User: The target is an acyl carrier protein from Burkholderiales.

Target sequence: MRPRLFREDQQLLALAALRVDDSICEFAREFDCRKVDTWIIRAVYEQLQMRLRHLHPAFPVRADDRLKEDLFLDDDDLEMDLVHEIEERTGRSLKDFSANPCRGKVVTVSDLVLFFQAQPKAESAT

Starting nanobody, numbered sequentially: QVQLQESGGGLVQPGGSLRLSCAASGTIFRYSEMGWYRQAPGKERELVASIDVLGNESYAESVEGRFTISRDNVKNTLYLQMNSLKPEDTAMYYCRDNYHNSWGQGTQVTVSS

Predicted structure:
């Protein structure tokens, strides 16, 4: 048993209890929906909740949560399950982020939303 | 299978620069954290720099400020720009796909005093 993981779980549960009235509506209000695609906001919110399902069925994520320091998501969590699913749901491709102003600066949940917002859409066949 | 091929090594004077490249096969490149490692004769292989899927960079203390890692997910290529090279940087440099635990064959960098 890893004592640090147990403490992390306790911190997350305490945070969820403080946020019992939070929903995706409160999360979405942190963004200007005229500038940020609501499908990206939803995809990030729900995929982060999926990563935290072992602790809480619908963890009340906030935009200023730090991915590693507040939500305790490591690099493996961020790589395959999270970013792959967000790319799939939003159509925002990770193939080229050389011109993305959020590149290398993703610390918070809001940073992650804005990172994907800045990515070009991969056109799907219709 | 991930296949990695390094290039760009060579002989350079102290204070000089080199740019290493690592060509990766497949679309899985953009979903993997990538890294550069080096091994000097008689020493253990050590991490030099890494870059994650969102472009966050990490560097060994000995190279910070002198080396820059970057990735091109369109070309499936990892880069290492090495500036202000020192004799202590002499080593075989390896590209690694950290997610798949795959290694290239390496490229030699020699900094002669």
């Amino acid at each position: 048993m890893r004592p640090r993981l147990f403490r992390e779980d306790q911190q997350l549960l305490a945070l969820a209890a403080l946020r019992v009235d939070d929903s995706i509506c409160e999360f979405a209000r942190e963004f200007d929906c005229r500038k940020v695609d609501t499908w990206i906001i939803r995809a990030v919110y729900e995929q982060l909740q999926m990563r935290l399902r072992h602790l809480h069925p619908a963890f009340p994520v906030r935009a200023d949560d730090r991915l590693k320091e507040d939500l305790f998501l490591d690099d493996d969590d961020l790589e395959m399950d999270l970013v792959h699913e967000i790319e799939e749901r939003t159509g925002r491709s990770l193939k080229d982020f050389s011109a993305n102003p959020c590149r290398g600066k993703v610390v918070t949940v809001s940073d992650l939303v804005l990172f994907f917002q800045a990515q070009p859409k991969a056109e799907s066949a219709t | 299978q991930v296949q990695l091929q390094e290039s760009g090594g060579g002989l350079v004077q102290p204070g000089g620069s080199l740019r290493l490249s690592c060509a990766a096969s497949g679309t899985i490149f953009r979903y993997s954290e990538m890294g550069w490692y080096r091994q000097a004769p008689g020493k253990e292989r050590e991490l030099v720099a890494s870059i994650d899927v969102l472009g966050n960079e990490s560097y060994a203390e000995s190279v910070e400020g002198r080396f820059t890692i970057s990735r091109d997910n369109v070309k499936n290529t990892l880069y290492l720009q090495m500036n202000s090279l020192k004799p202590e940087d002499t080593a075989m440099y390896y590209c690694r796909d950290n997610y798949h635990n795959s290694w290239g064959q390496g490229t030699q960098v020699t900094v002669s005093s």

Model: All structures and effects on binding here are computed, not measured, and reflect how a structure prediction model rates the interface.

User: What does Arg30Ser + Tyr31His + Glu33Asp do to the nanobody?

Model: It is predicted to impair binding. In the parent's CDR1, Arg30 forms a salt bridge with target Glu87, while Tyr31 lies against target Met80, His84 and Glu87, hydrogen bonding to the last two. The variant has no reliable pose. Serine cannot keep the salt bridge, but the three effects cannot be separated.

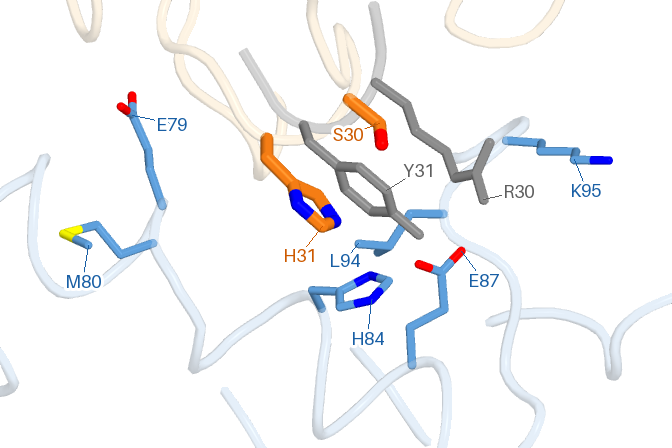
Tyr31His and Arg30Ser near target Met80, His84 and Glu87, with old side chains gray, new ones orange and target residues blue. Dashes in these pictures mark polar contacts in a single prediction; a bond that most other predictions lack is treated as absent in the text.

User: And Tyr31Asp + Leu54Met?

Model: This variant is predicted to bind worse, and its placement is uncertain. Aspartate would replace a ring with a negative charge near target Glu87. Methionine would put a more flexible chain where CDR2's Leu54 meets target Val106 and Phe115. Either could be responsible.

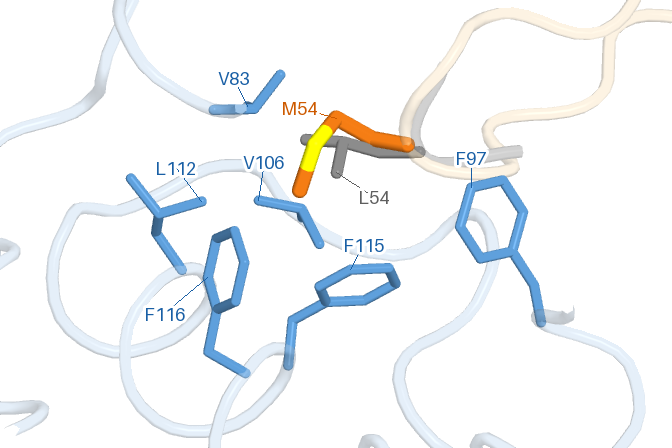
Leu54Met near target Val106, Leu112 and Phe115.

User: How does Tyr31Arg + Tyr99Arg fare?

Model: It is inferior by the score, with no dependable pose. Both tyrosines, one in CDR1 and one in CDR3, rest against target Met80. Arginine might seem suited to the acidic residues nearby, but charge apparently does not make up for losing both rings.

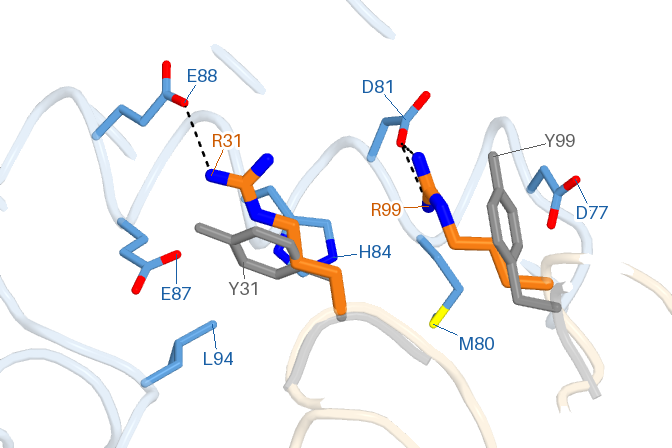
Tyr31Arg and Tyr99Arg near target Met80, His84 and Glu87.

User: What about Leu54Phe alone?

Model: The modelled interface improves greatly, and this becomes the parent. Phenylalanine keeps leucine's contacts with target Val106 and Phe115 and its backbone hydrogen bond to target Gly104, while also reaching target Val83, Leu94 and Leu112. The larger ring probably fills this hydrophobic pocket more completely. Target Val83 also trades its contact with binder Val53 for one with binder Tyr31.

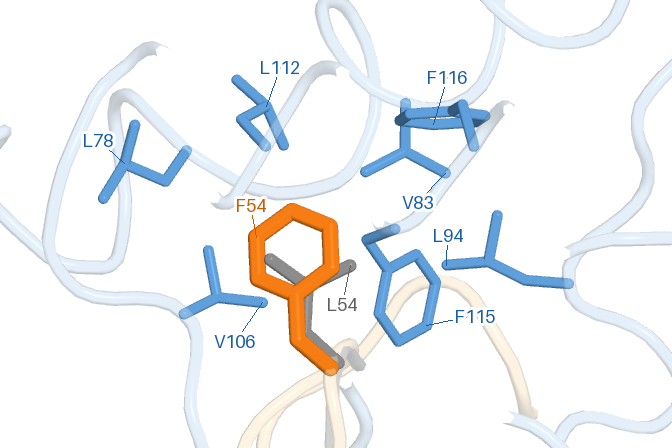
Leu54Phe among target Val83, Leu94, Val106, Leu112 and Phe115.

User: What comes of Tyr31Leu + Asn98Ser + Tyr99Arg?

Model: Predicted binding is about the same, so the parent stays. Leu31 touches target Val83 and His84 but lacks tyrosine's hydrogen bonds, which suggests they are dispensable here. Arg99 keeps target Met80 and lets go of target Glu79. Neither residue at binder position 98 makes a lasting contact.

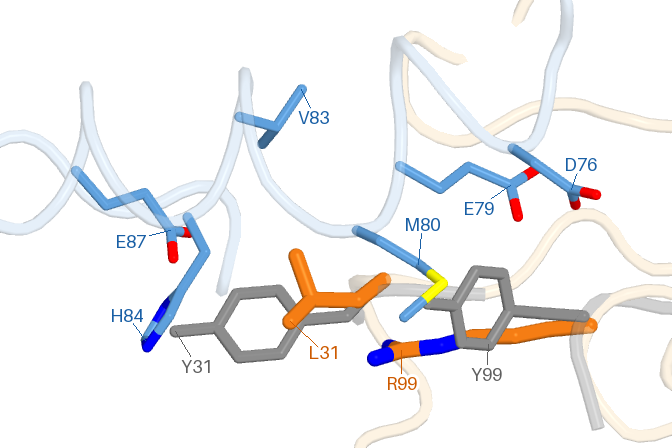
Tyr31Leu and Tyr99Arg near target Glu79, Met80, Val83 and His84.

User: And Tyr31Val + Gly55Arg?

Model: The pair is expected to hurt badly, and no trustworthy pose emerges. Valine may be too short to cover the target helix around Val83 and His84. In CDR2, Gly55 only grazes target Phe97 and Gly104, and a bulky arginine could crowd that turn.

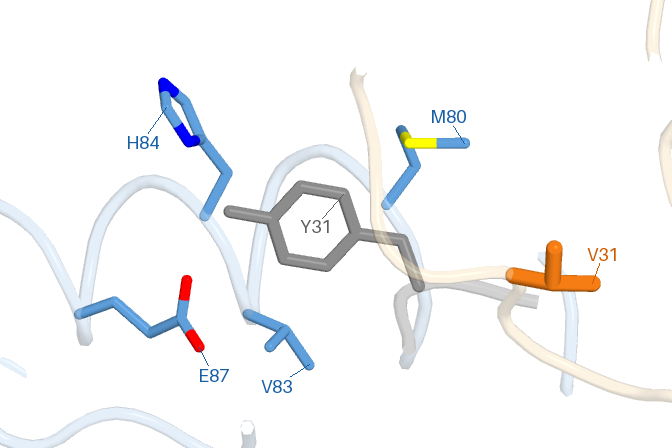
Tyr31Val, laid onto the parent's pose, near target Met80, Val83, His84 and Glu87.

User: What happens with Val53Ile + Phe54Tyr?

Model: The modelled interface deteriorates sharply, leaving the pose unresolved. Tyrosine would push a hydroxyl into the nonpolar pocket that holds Phe54, a plausible cost. Isoleucine also adds bulk where Val53 meets target Glu79, so the hydroxyl may not be the only problem.

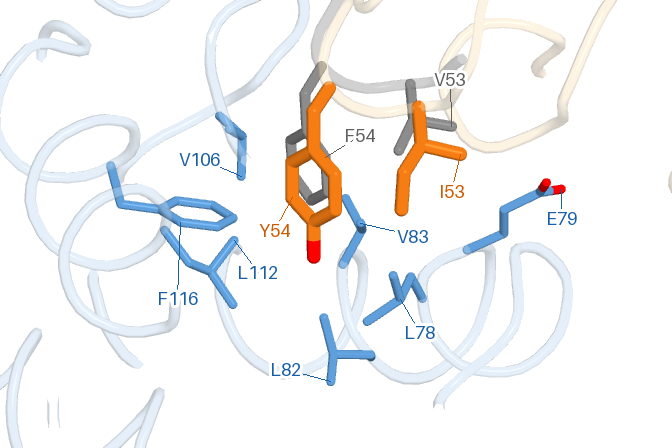
Phe54Tyr and Val53Ile, laid onto the parent's pose, near target Glu79, Val83, Val106 and Leu112.

User: How about Arg30His + Ser32Lys?

Model: This is predicted to bind worse. His30 still lies against target Leu94 and Lys95, but the salt bridge to target Glu87 is gone, which is the likeliest cause. Lys32, like the serine before it, only brushes target Glu79 and supplies no replacement charge pair.

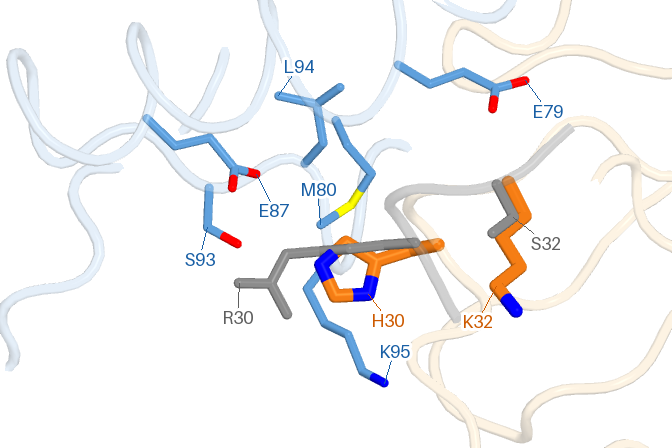
Arg30His and Ser32Lys near target Glu79, Glu87, Leu94 and Lys95.

User: And Phe54Val + Asn56Asp + Tyr99Asn?

Model: The variant is far inferior by the score and cannot be placed reliably. Valine would leave much of Phe54's pocket empty. The parent's Asn56 hydrogen bonds to the backbone of target Lys105 and Val106, and its Tyr99 touches target Glu79 and Met80, so three sites are disturbed at once.

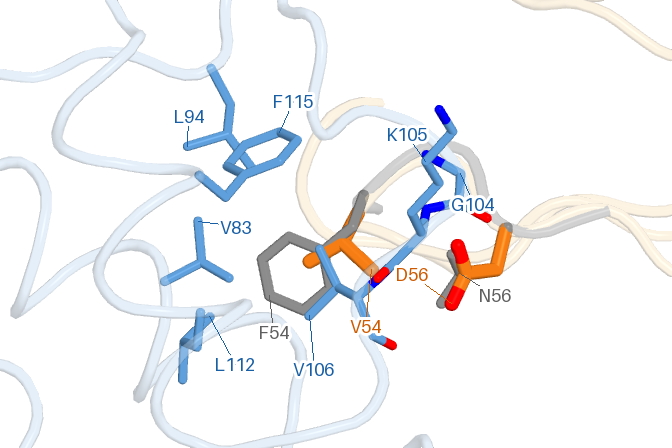
Phe54Val and Asn56Asp, laid onto the parent's pose, near target Val83, Lys105, Val106 and Phe115.

User: What does Ser32Thr + Glu33Arg + Asn56Tyr do?

Model: It is predicted to improve binding and becomes the parent. Glu33 sits unfavorably close to the like charges of target Asp75 and Glu79, whereas Arg33 forms a salt bridge with Asp75 and keeps the backbone hydrogen bond to Glu79. Thr32 makes only glancing contacts, and Tyr56 stays against target Gly104 without asparagine's hydrogen bonds. The charge reversal is the most plausible explanation, though it is not isolated.

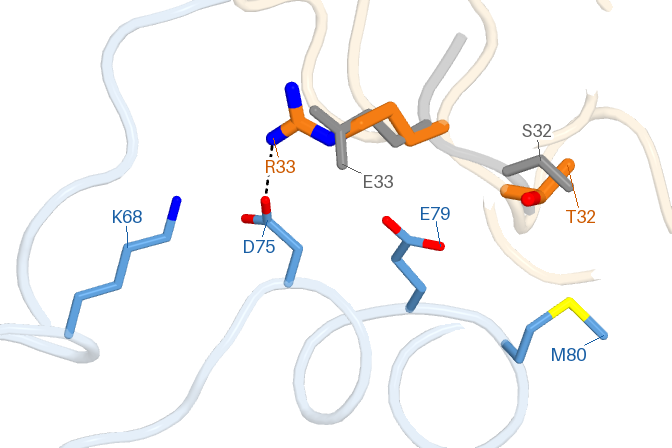
Glu33Arg and Ser32Thr near target Asp75, Glu79 and Met80.

User: What about Ile28Gln + Phe54Asn?

Model: Predicted binding is much worse, with no settled pose. Asparagine would put a small polar group among target Val83, Val106, Leu112, Phe115 and Phe116, which probably costs most. Glutamine also replaces the CDR1 isoleucine that touches target Met80.

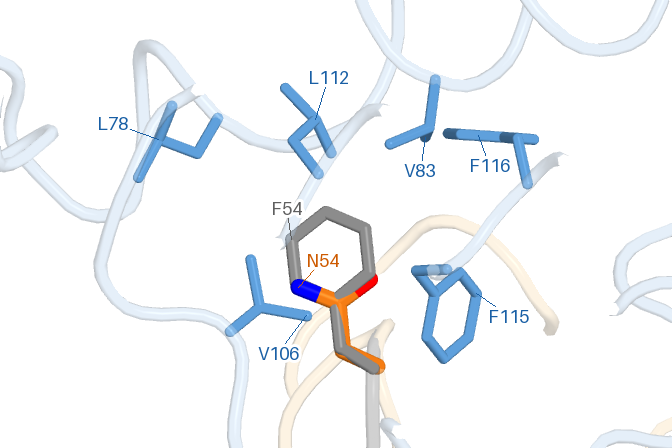
Phe54Asn, laid onto the parent's pose, among target Val83, Val106, Leu112, Phe115 and Phe116.

User: And Tyr99Leu?

Model: The score hardly moves, and the parent is kept. Leucine loses tyrosine's steady contact with target Met80, while binder Asn98 picks up one with target Glu79. Position 99 seems to contribute little.

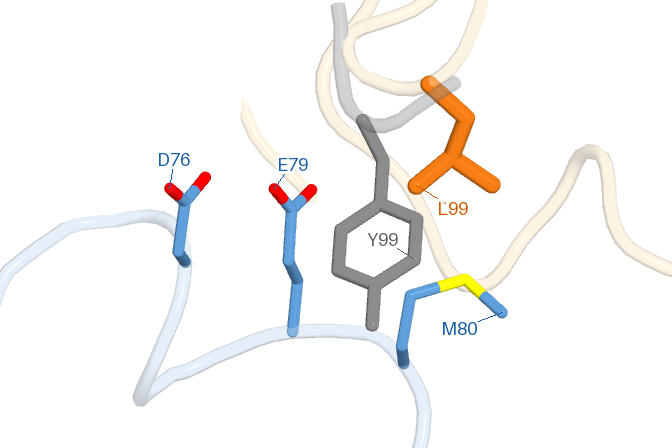
Tyr99Leu near target Glu79 and Met80.

User: How does Tyr31Phe + Tyr99Arg compare?

Model: It is expected neither to help nor to hurt. Phe31 keeps the packing against target Met80, Val83, His84, Glu87 and Leu94, along with a backbone hydrogen bond to Met80. It loses only the hydrogen bond to Glu87, so the hydroxyl appears optional. Arg99 still touches target Met80.

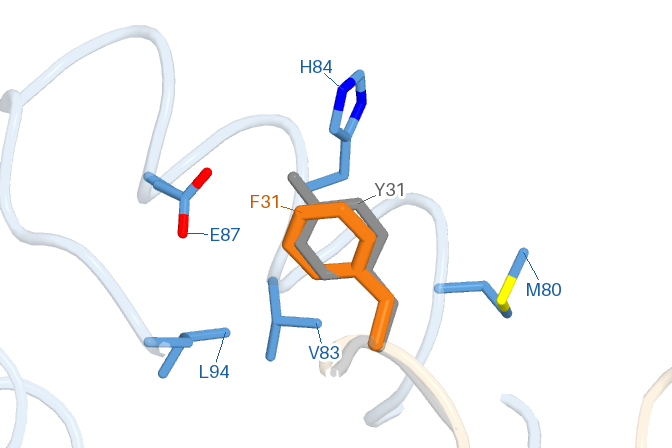
Tyr31Phe near target Met80, Val83, His84, Glu87 and Leu94.

User: And Tyr99Phe by itself?

Model: The modelled interface is essentially unchanged, so the parent stands. Either ring rests on target Met80, and the hydroxyl has no evident role.

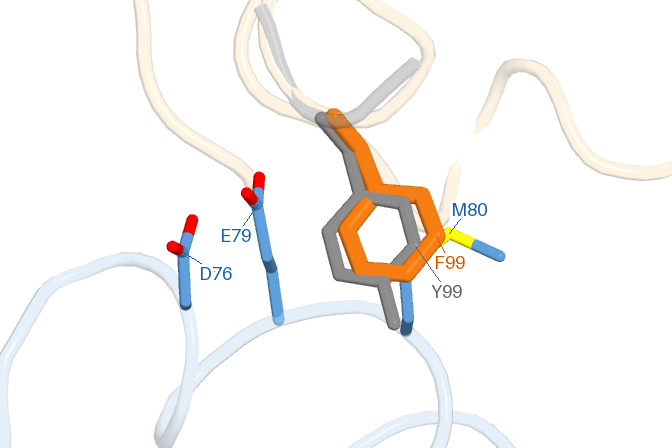
Tyr99Phe beside target Asp76, Glu79 and Met80.

User: What is the effect of Tyr31Arg + Thr32Ser + Gly55Pro?

Model: It is predicted to impair binding. Arg31 gains salt bridges with target Glu87 and Glu88 but loses target Leu94. Pro55 presses on target Phe97 and Arg103, binder Arg71 loses Phe97, and Ser32 remains peripheral. Lost packing or a constrained CDR2 turn may outweigh the new charge pairs, but the contacts do not settle it.

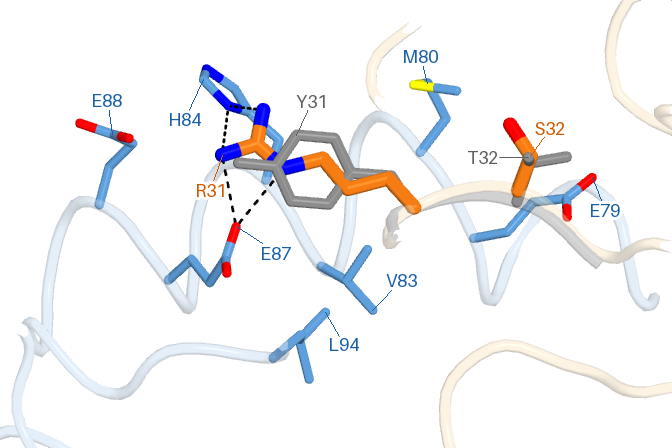
Tyr31Arg and Thr32Ser near target Met80, Glu87, Glu88 and Leu94.

User: What about reverting with Tyr56Asn?

Model: Predicted binding stays level, and Tyr56 is retained. Asparagine keeps target Gly104 and recovers its hydrogen bonds to the backbone of target Lys105 and Val106, without net benefit. The earlier three-part gain therefore probably comes from binder positions 32 and 33.

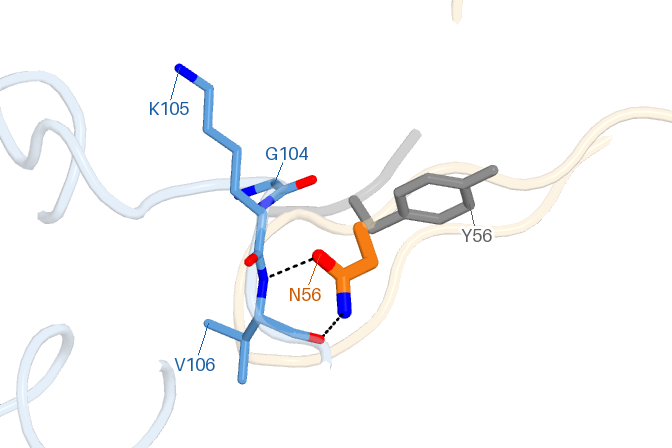
Tyr56Asn beside target Gly104, Lys105 and Val106.

User: And Ile28Thr + Tyr99Phe?

Model: This variant is superior by the score and becomes the parent. Both positions touch target Met80 before and after, so the contacts do not explain the gain. Since Tyr99Phe alone is neutral on the same parent, the benefit likely comes from Thr28 or from the pairing.

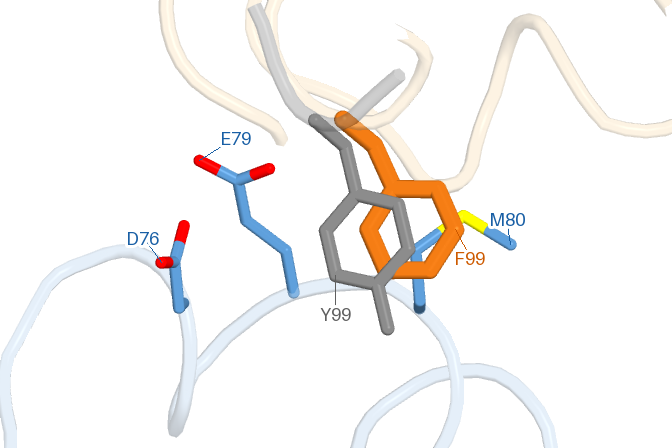
Tyr99Phe near target Asp76, Glu79 and Met80.

User: How does Arg33Thr + Met34Leu do?

Model: The modelled interface deteriorates. Thr33 hydrogen bonds to target Glu79 but gives up the salt bridge with target Asp75, and binder Asp52 now sits close to that same negative charge. Position 34 has no stable target contact either way. This supports a need for positive charge at 33, although Leu34 could have an indirect effect.

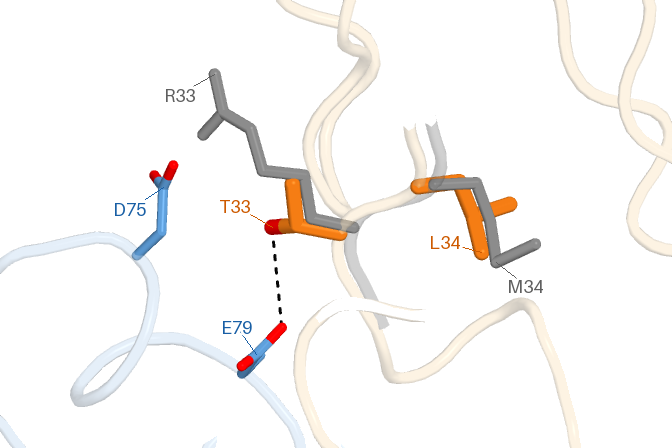
Arg33Thr and Met34Leu near target Asp75 and Glu79.

User: And Tyr31Ile + Arg33Tyr + Phe99Trp?

Model: It is predicted to bind far worse. Ile31 touches only target His84 and Phe97, abandoning most of tyrosine's footprint, while Trp99 stays on target Met80. Tyr33 loses the salt bridge to target Asp75, and binder Arg30 loses its own to target Glu87. The damage probably reflects this broad disruption of CDR1.

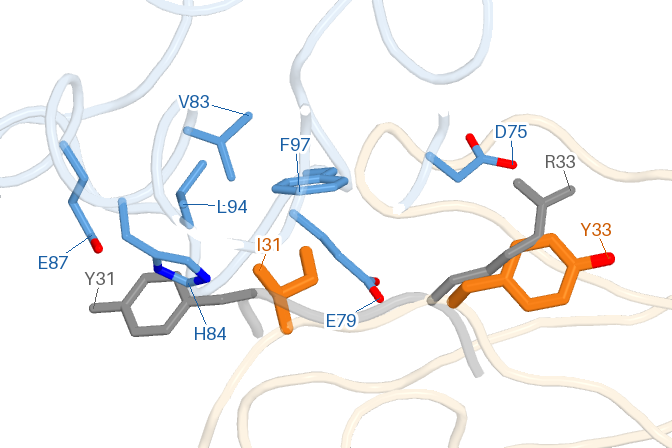
Tyr31Ile and Arg33Tyr near target Asp75, His84, Glu87 and Phe97.

User: Which design is best overall?

Model: The one carrying Ile28Thr + Ser32Thr + Glu33Arg + Leu54Phe + Asn56Tyr + Tyr99Phe. It is predicted to bind far better than the starting nanobody, and its interface is modelled with confidence.

Final sequence: QVQLQESGGGLVQPGGSLRLSCAASGTTFRYTRMGWYRQAPGKERELVASIDVFGYESYAESVEGRFTISRDNVKNTLYLQMNSLKPEDTAMYYCRDNFHNSWGQGTQVTVSS

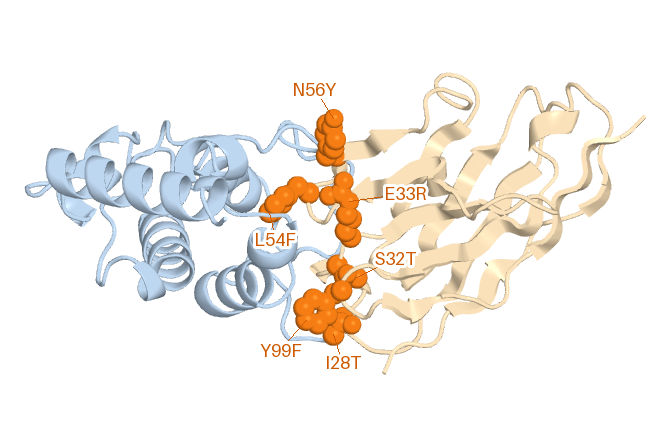
The whole final complex, with the target pale blue, the binder pale orange and side chains that differ from the start as orange spheres.

User: So what does this target want from a binder?

Model: Above all, the predictions favor phenylalanine at binder position 54, in the pocket lined by target Val83, Val106, Leu112 and Phe115. They also favor two positive charges: Arg33 facing target Asp75 and Arg30 facing target Glu87. Between them, position 31 suits a sizeable, largely nonpolar side chain against target Met80, Val83 and His84. Tyrosine serves, and variants with phenylalanine or leucine hold level.

Threonine at binder position 28 is favored for unclear reasons, while positions 56 and 99 tolerate some variety. Framework residues Arg71, Asn73 and Val74 also meet the target loop from Leu94 to Phe97, but their importance is untested.

The predictions argue against smaller or more polar residues at binder position 54, negative charge at 33 and giving up either arginine's salt bridge. Charged or beta-branched residues at 31 and replacements for Gly55 also look risky. These warnings rest mostly on combined substitutions, so they are less certain than the preference for Phe54.